Interviewer: The target is an SH3b domain-containing protein from Actinomycetes.

Target sequence: MGAALLATALLGGTAGVAAAAPEVGTQAARGYVTQGNLRKDPNLSAAIIVTIYNQWVDINCWIDAGPNGFGSNRWFKATYYGQTGYLSSGVVSSQPSVGHC

Starting binder: QSMLETKVTQLRNLVKIMRKKGLSRETKRQIYKNFQMGLSDFKKYIRKTGVRDPALEAAAAELEREMKALQ

A model of the two together, with the target as the first chain:
Amino acid sequence: MGAALLATALLGGTAGVAAAAPEVGTQAARGYVTQGNLRKDPNLSAAIIVTIYNQWVDINCWIDAGPNGFGSNRWFKATYYGQTGYLSSGVVSSQPSVGHC
Amino acid sequence: QSMLETKVTQLRNLVKIMRKKGLSRETKRQIYKNFQMGLSDFKKYIRKTGVRDPALEAAAAELEREMKALQ
């Protein structure tokens, strides 16, 4: 007769605080670029929007696509003063932890 | 697209960014520094290779004047 304590009346409100995951209201992740090409697409044939010199850029996410020129397929989607494109991971020093695009 | 044209296109894109409204003084300074590096790279390419295109060289000079006026 002792099985009456299913007092797991958890309100279904497990705090949706996870949905407010750190991405909301946090600073954009930043990567440093000594010299790197911001390209329209994550491949070496894509047009270069701008070459970035000695600047921090916002890193949005990562994606694996074509060869990046550094022995990897990894690219960062990045934003440079309102211009969004793709950087080879090999041109980004001080790489932040970011999600998959 | 020639290498000179590719380099001038990048300078044009920086001027386009610099023309945006509401840029902070710090933001303008960073874009201007990047433009100066890109222009230096353009001039270095000409010096090292001897490749010339008078029209693209004139375009780069005009972009420099515009960038100076915008900063």

Designer: Every structure and outcome here is a computed prediction, with nothing measured in a laboratory.

Interviewer: What does the first step, N34D in the binder, do?

Designer: It is predicted to be very harmful. N34, on helix 2, hydrogen-bonds to the target's backbone at T51 and Y53 and rests against its Y80. With aspartate, no reliable binding arrangement emerges. Asparagine can both donate and accept hydrogen bonds, whereas charged aspartate only accepts, which probably suits this strand poorly.

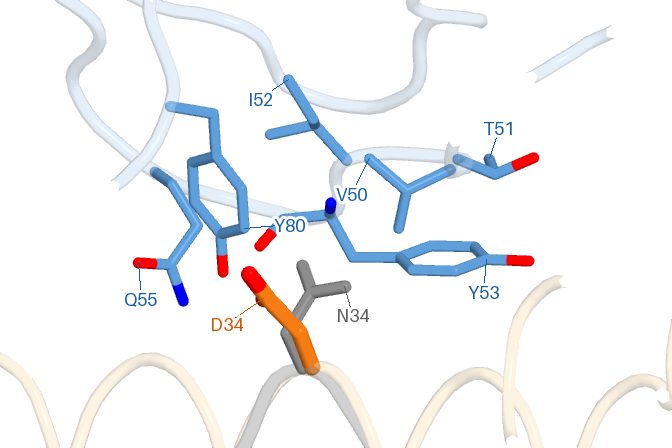
N34D on the earlier pose near target T51, Y53 and Y80, with the old side chain gray, the new one orange and target residues blue. Each close-up shows one of several predicted models, with close polar atoms joined by dashes; a bond that most other predictions lack is treated as absent in the text.

Interviewer: What about I17E with K33E?

Designer: The pair scores far below the baseline, and the binder has no dependable placement. I17 on helix 1 lies against target Y80 and Q83, while K33 on helix 2 only grazes target Q55. A charge beside that aromatic ring may be costly, but either mutation could be responsible.

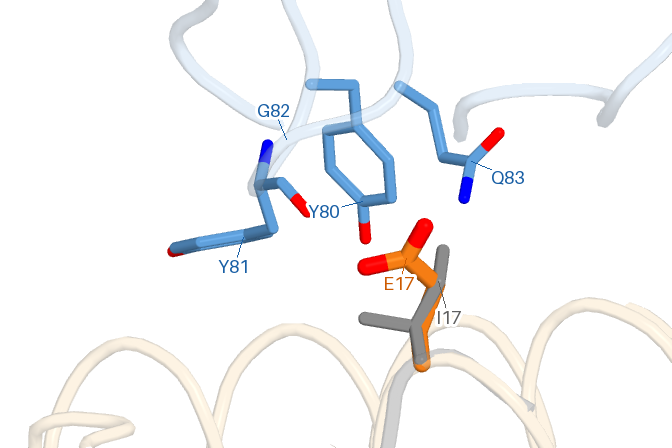
I17E on the earlier pose, near target Y80 and Q83.

Interviewer: And L14M?

Designer: The modelled interface deteriorates sharply. L14 on helix 1 sits against target V50, and with methionine the docking becomes uncertain. Both side chains are hydrophobic, so leucine's compact, branched shape seems to matter.

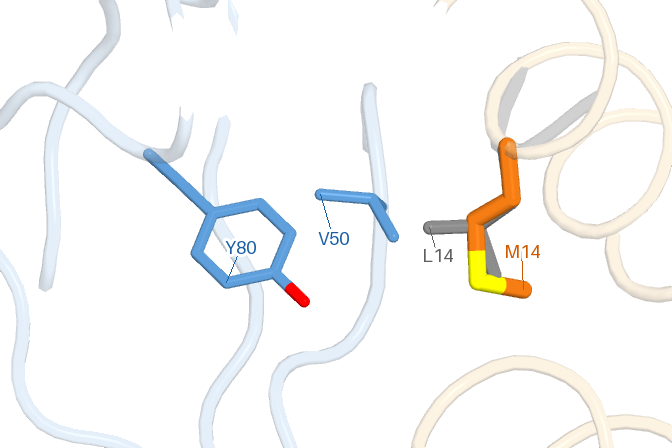
L14M on the earlier pose, beside target V50 and Y80.

Interviewer: How do I31R and M37L fare together?

Designer: Predicted affinity is much lower. In the baseline, these helix 2 residues cover target tyrosines, I31 on Y81 and M37 on Y53. Now the binder docks differently: its arginine only skims target Q55 and Y81, and its leucine meets target R30 and W56. Losing the tyrosine packing may explain the drop.

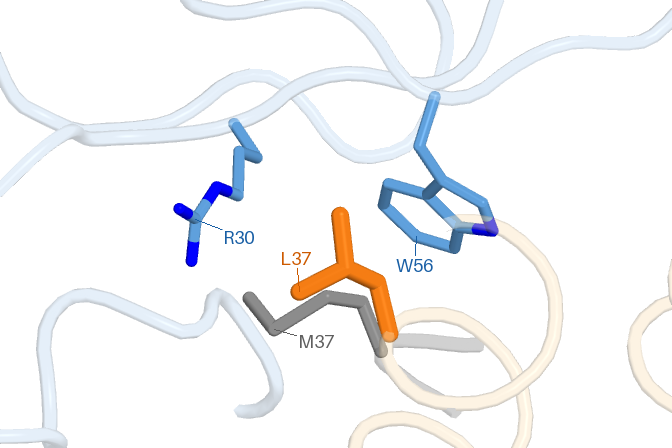
M37L near target R30 and W56, with the old binder laid onto the new pose.

Interviewer: What happens with N13F?

Designer: It is predicted to be helpful and becomes the baseline. N13 on helix 1 hydrogen-bonds to the backbone of target I49. Phenylalanine trades that for packing against I49, V50, Y80 and Q83, a largely hydrophobic patch that plausibly suits a ring in this design. Binder N34 also gains a hydrogen bond to target Q55, while I17 leaves target Q83.

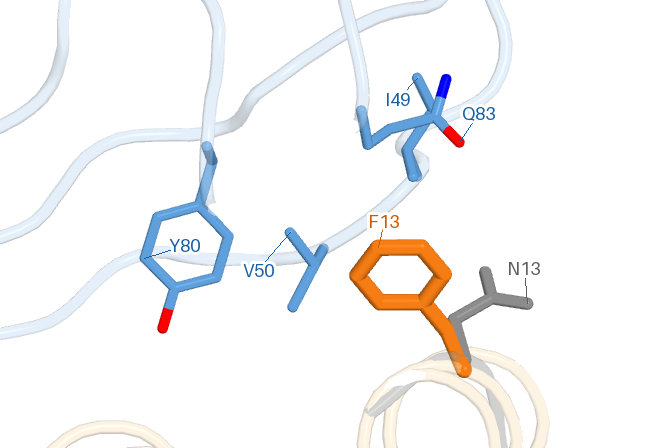
N13F with target I49, V50, Y80 and Q83.

Interviewer: Next is N34G with M37Y.

Designer: That scores far below the baseline, with no convincing complex. Glycine removes the amide that bonds to target T51, Y53 and Q55, and may loosen helix 2. Tyrosine puts a bulky ring where methionine meets target Y53. Their effects can't be separated.

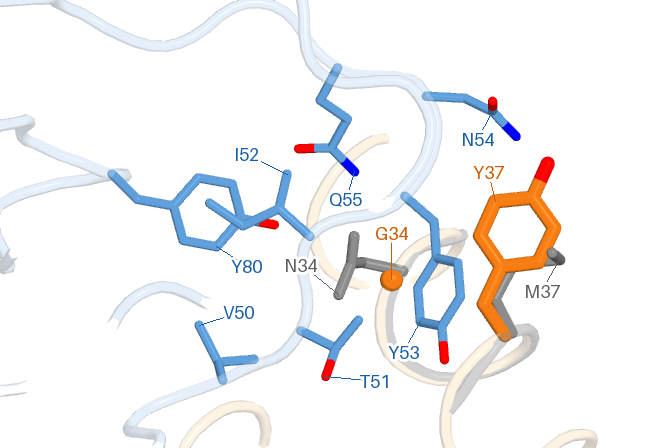
N34G and M37Y on the earlier pose, near target T51, Y53 and Q55.

Interviewer: And Q10G with L14F?

Designer: The modelled interface deteriorates badly. Q10 on helix 1 touches target V50 and hydrogen-bonds to both the side chain and backbone of T51, whereas glycine hardly reaches the target. F14 keeps V50 and adds Y80, and binder T6 meets target I48. However, binder Q30 and N34 lose their bonds to target Q55 and the T51 backbone, respectively, suggesting that the disturbance spreads to helix 2.

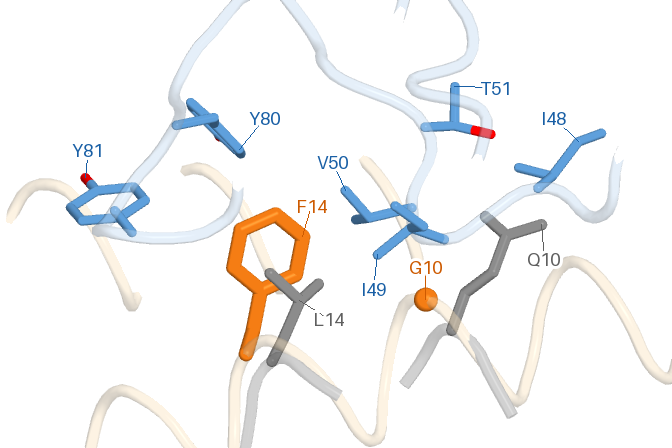
Q10G and L14F near target V50, T51 and Y80.

Interviewer: What does Q10N do?

Designer: It is predicted to be harmful. Asparagine retains the contact with target V50 and the bond to T51's side chain, but misses its backbone. Its amide may be less well placed, though the contacts alone don't settle the cause.

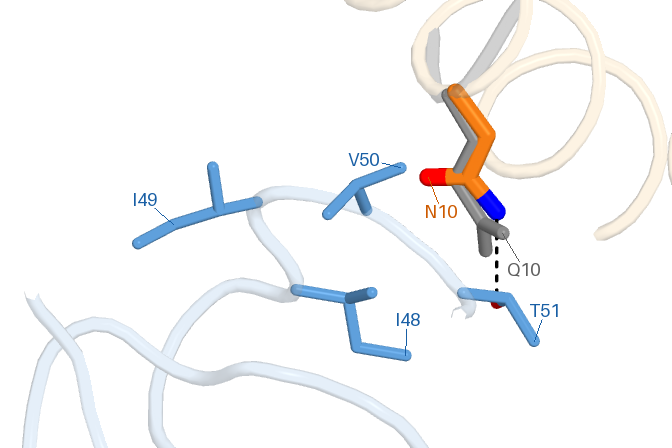
Q10N near target V50 and T51, with the old binder laid onto the new pose.

Interviewer: How about I17V plus K20Y?

Designer: Predicted affinity is far lower. Valine still rests on target Y81, as I17 does in this baseline, and the tyrosine in the binder's loop only brushes Y81, much like the lysine. Binder Q30 loses its backbone bond to target Q55, but such small differences don't explain so large a drop.

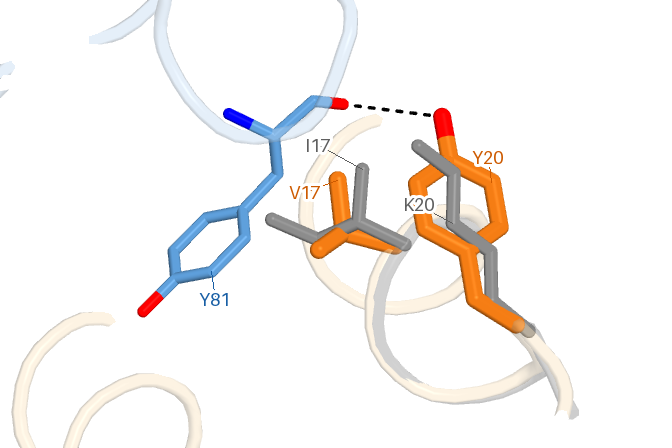
I17V and K20Y beside target Y81, with the old binder laid onto the new pose.

Interviewer: And K20S with M37L?

Designer: These are predicted to be very harmful, leaving the binder's position unresolved. K20 has only glancing contact with target Y81 and G82, while M37 lies on target Y53. That makes the branched leucine a suspect, though the serine isn't cleared.

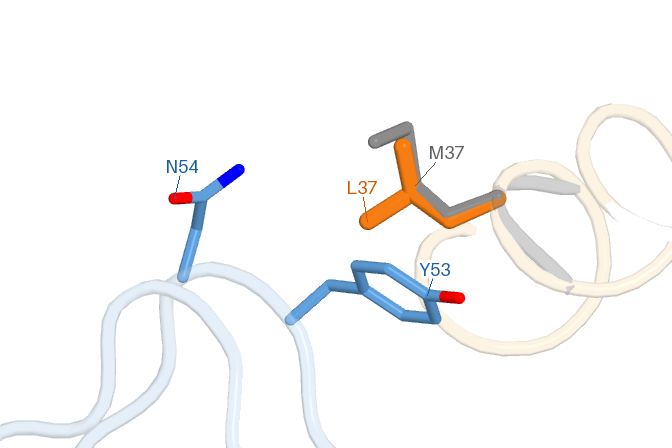
M37L on the earlier pose, near target Y53 and N54.

Interviewer: What about M37R alone?

Designer: It scores far below the baseline, again without a trustworthy docking. This isolates position 37. Arginine is long and flexible too, but ends in a charge, so the face of target Y53 seems to prefer methionine's nonpolar, unbranched chain.

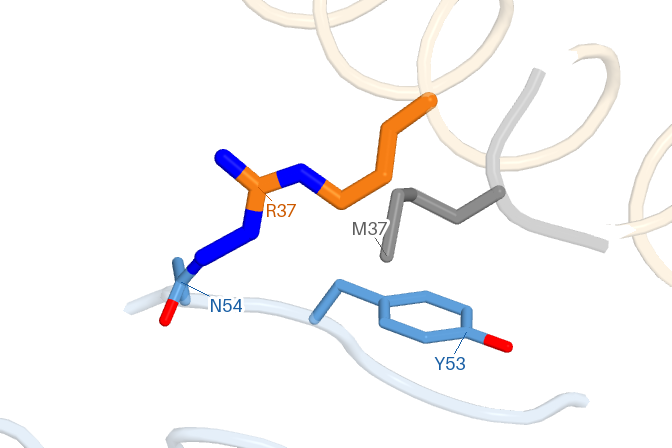
M37R near target Y53 and N54.

Interviewer: The next step combines T9D and Q30P.

Designer: The modelled interface improves, and both are carried forward. Position 9 on helix 1 has no lasting target contact before or after. On helix 2, Q30 touches target Y81 and bonds through its backbone to target Q55, whereas proline nestles against Q55. Proline can be tolerated near a helix's start, but the contacts don't explain the gain or show which mutation provides it.

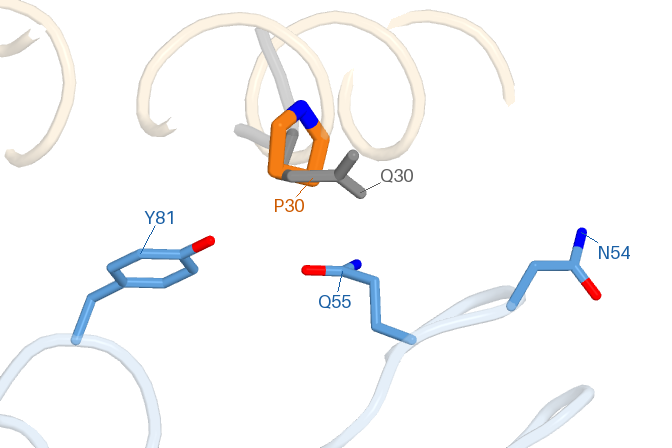
Q30P near target Q55 and Y81.

Interviewer: What do Q10R and P30N give?

Designer: Much lower predicted affinity. Arginine lies along target I48 and V50 without glutamine's bonds to T51. Asparagine swaps proline's contact with target Q55 for a hydrogen bond to Y81. A long, charged residue may sit poorly on those hydrophobic side chains, though either mutation could contribute.

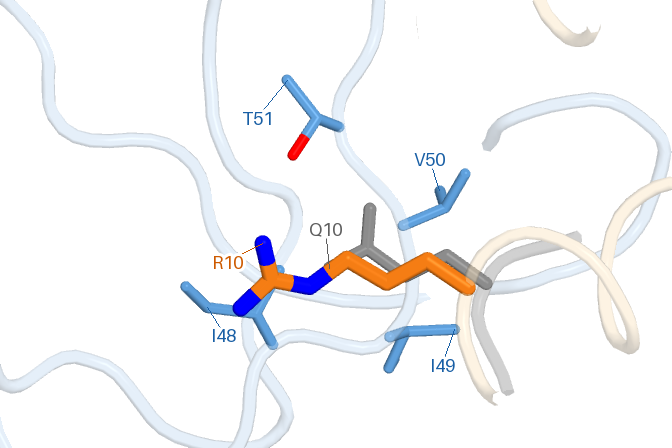
Q10R near target I48, V50 and T51.

Interviewer: And Q10E with F13W?

Designer: They score far below the baseline. Each keeps its predecessor's target partners, E10 with V50 and T51, and W13 with I49, V50, Y80 and Q83. Yet the binder shifts: its I17 leaves target Y81 and its P30 leaves Q55, while its N34 gains a bond to Y80. The larger ring or the new charge may disturb the fit.

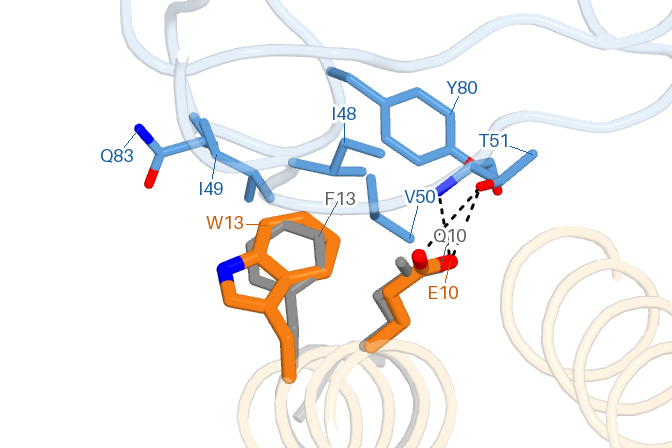
Q10E and F13W near target I49, V50, T51 and Y80.

Interviewer: What about Q10T?

Designer: Predicted affinity is higher, making this the new baseline. Threonine keeps target V50 and the bond to T51's backbone, giving up the one to its side chain. Binder T6 now reaches target I48, and P30 exchanges packing on Q55 for a backbone bond, while binder T27 loses Y81 and N34 loses its Q55 bond. A compact, branched side chain may fit well beside V50.

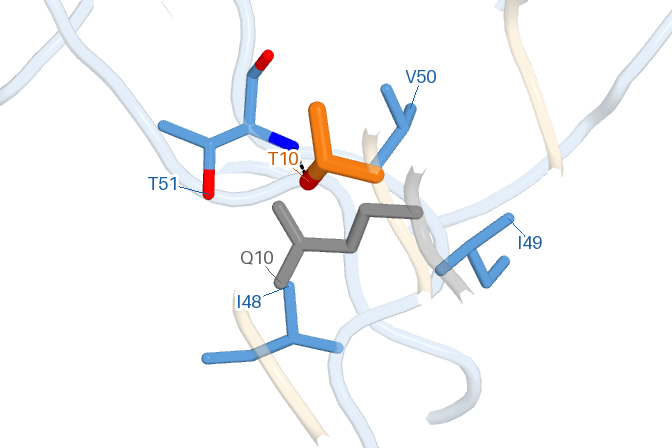
Q10T near target I48, V50 and T51.

Interviewer: Then T10R with P30A?

Designer: The modelled interface deteriorates greatly. Arginine again lies on target I48 and V50 without bonding to T51, alanine loses the backbone bond to Q55, and binder T6 leaves I48. New contacts from binder I17, K20 and T27 to target Y80 and Y81 don't compensate. Arginine at 10 is a recurring suspect, but never appears alone.

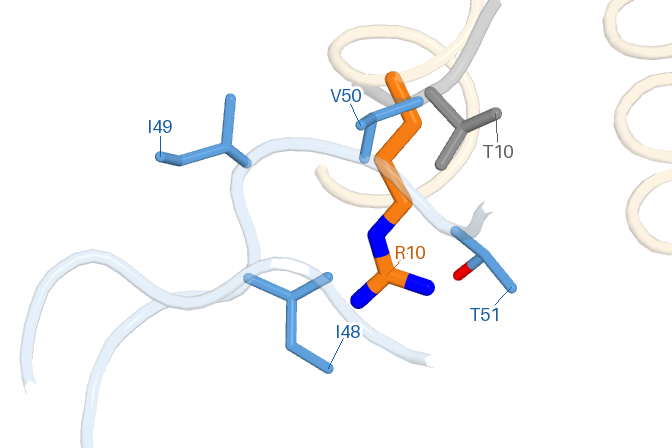
T10R near target I48, V50 and T51.

Interviewer: And T10I?

Designer: It is predicted to be harmless but no better, so threonine stays. Isoleucine covers target I48 and V50 with no bond to T51. Binder T27 and N34 regain contacts with target Y81 and Q55, while T6 and P30 lose theirs. The T51 bond therefore looks dispensable here, perhaps because isoleucine shares threonine's branching and adds nonpolar surface.

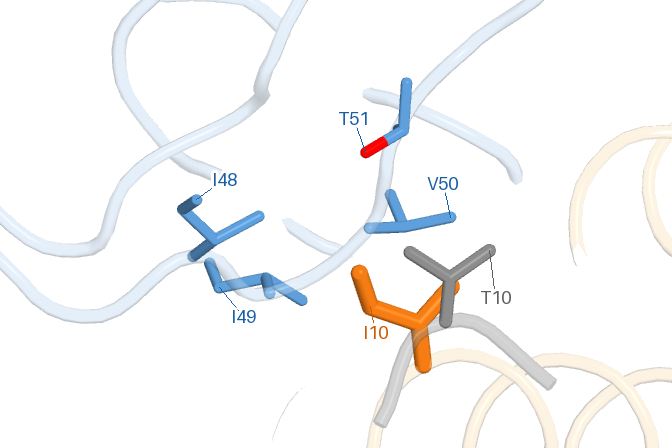
T10I near target I48, V50 and T51.

Interviewer: What does P30R do?

Designer: It scores level with the baseline, and proline is kept. The bond to target Q55 persists, and binder T27 picks up target Y81. That bond uses the binder's backbone, which may be why such different side chains both serve.

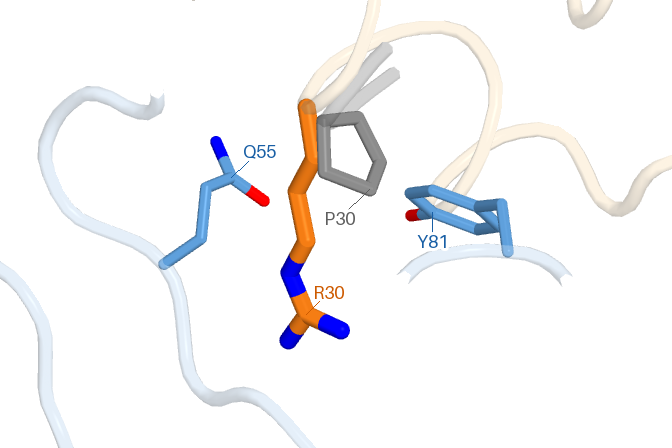
P30R near target Q55 and Y81.

Interviewer: And F13N?

Designer: Predicted affinity is about unchanged, so phenylalanine stays. Asparagine gives up the ring's packing and restores the bond to target I49's backbone. Binder T10, I17 and T27 gain contacts with target I48, Q83 and Y81, respectively, while T10 loses its T51 bond, I17 leaves Y81 and N34 stops packing on Y53. Phenylalanine's earlier advantage apparently depends on the surrounding sequence.

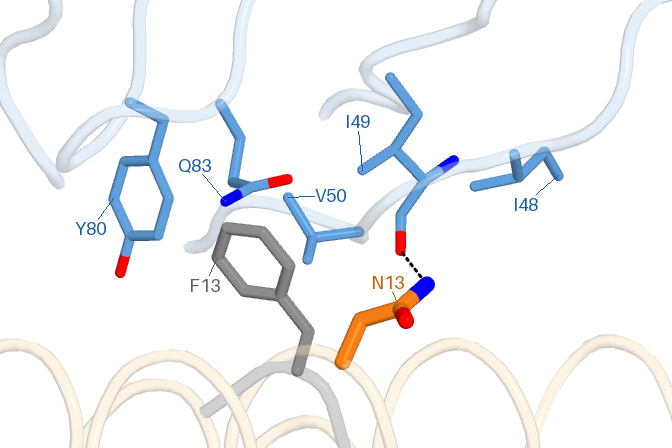
F13N with target I49, V50, Y80 and Q83.

Interviewer: Which design is best overall?

Designer: The one carrying T9D, Q10T, N13F and Q30P. It scores far above the start, and its interface is predicted with confidence.

Final binder: QSMLETKVDTLRFLVKIMRKKGLSRETKRPIYKNFQMGLSDFKKYIRKTGVRDPALEAAAAELEREMKALQ

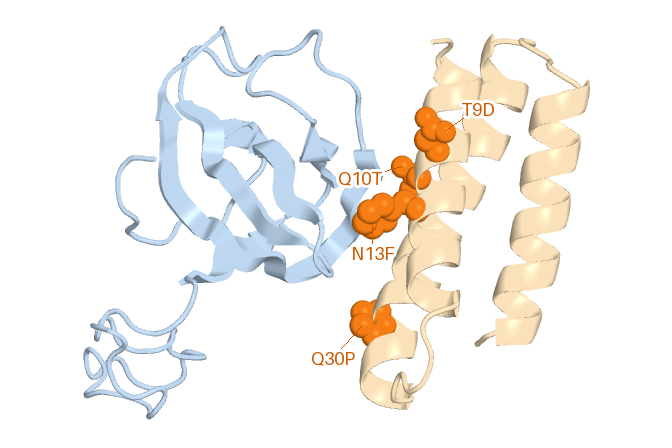
The final complex, with the target pale blue, the binder pale orange and side chains that differ from the start as orange spheres.

Interviewer: So what does this target want from a binder?

Designer: The predictions favor two helices covering the target's stretch from I48 to Q55 and its Y80 and Y81. On helix 2, they favor asparagine at 34 for bonding to the T51 and Y53 backbone, and methionine at 37 against Y53. On helix 1, they favor leucine at 14 and threonine or isoleucine at 10, both against V50. Isoleucines at 17 and 31 cover Y81, although they are only ever changed alongside other positions.

There is more freedom at binder position 13, which takes phenylalanine or, in the final background, asparagine, and at 30, where proline or arginine preserves the backbone bond to target Q55.

The clearest things to avoid in the binder are aspartate at 34, arginine at 37, methionine at 14 and, less severely, asparagine at 10. Paired mutations also cast doubt on charges at 10, 17 and 31, glycine at 10 or 34, and tryptophan at 13.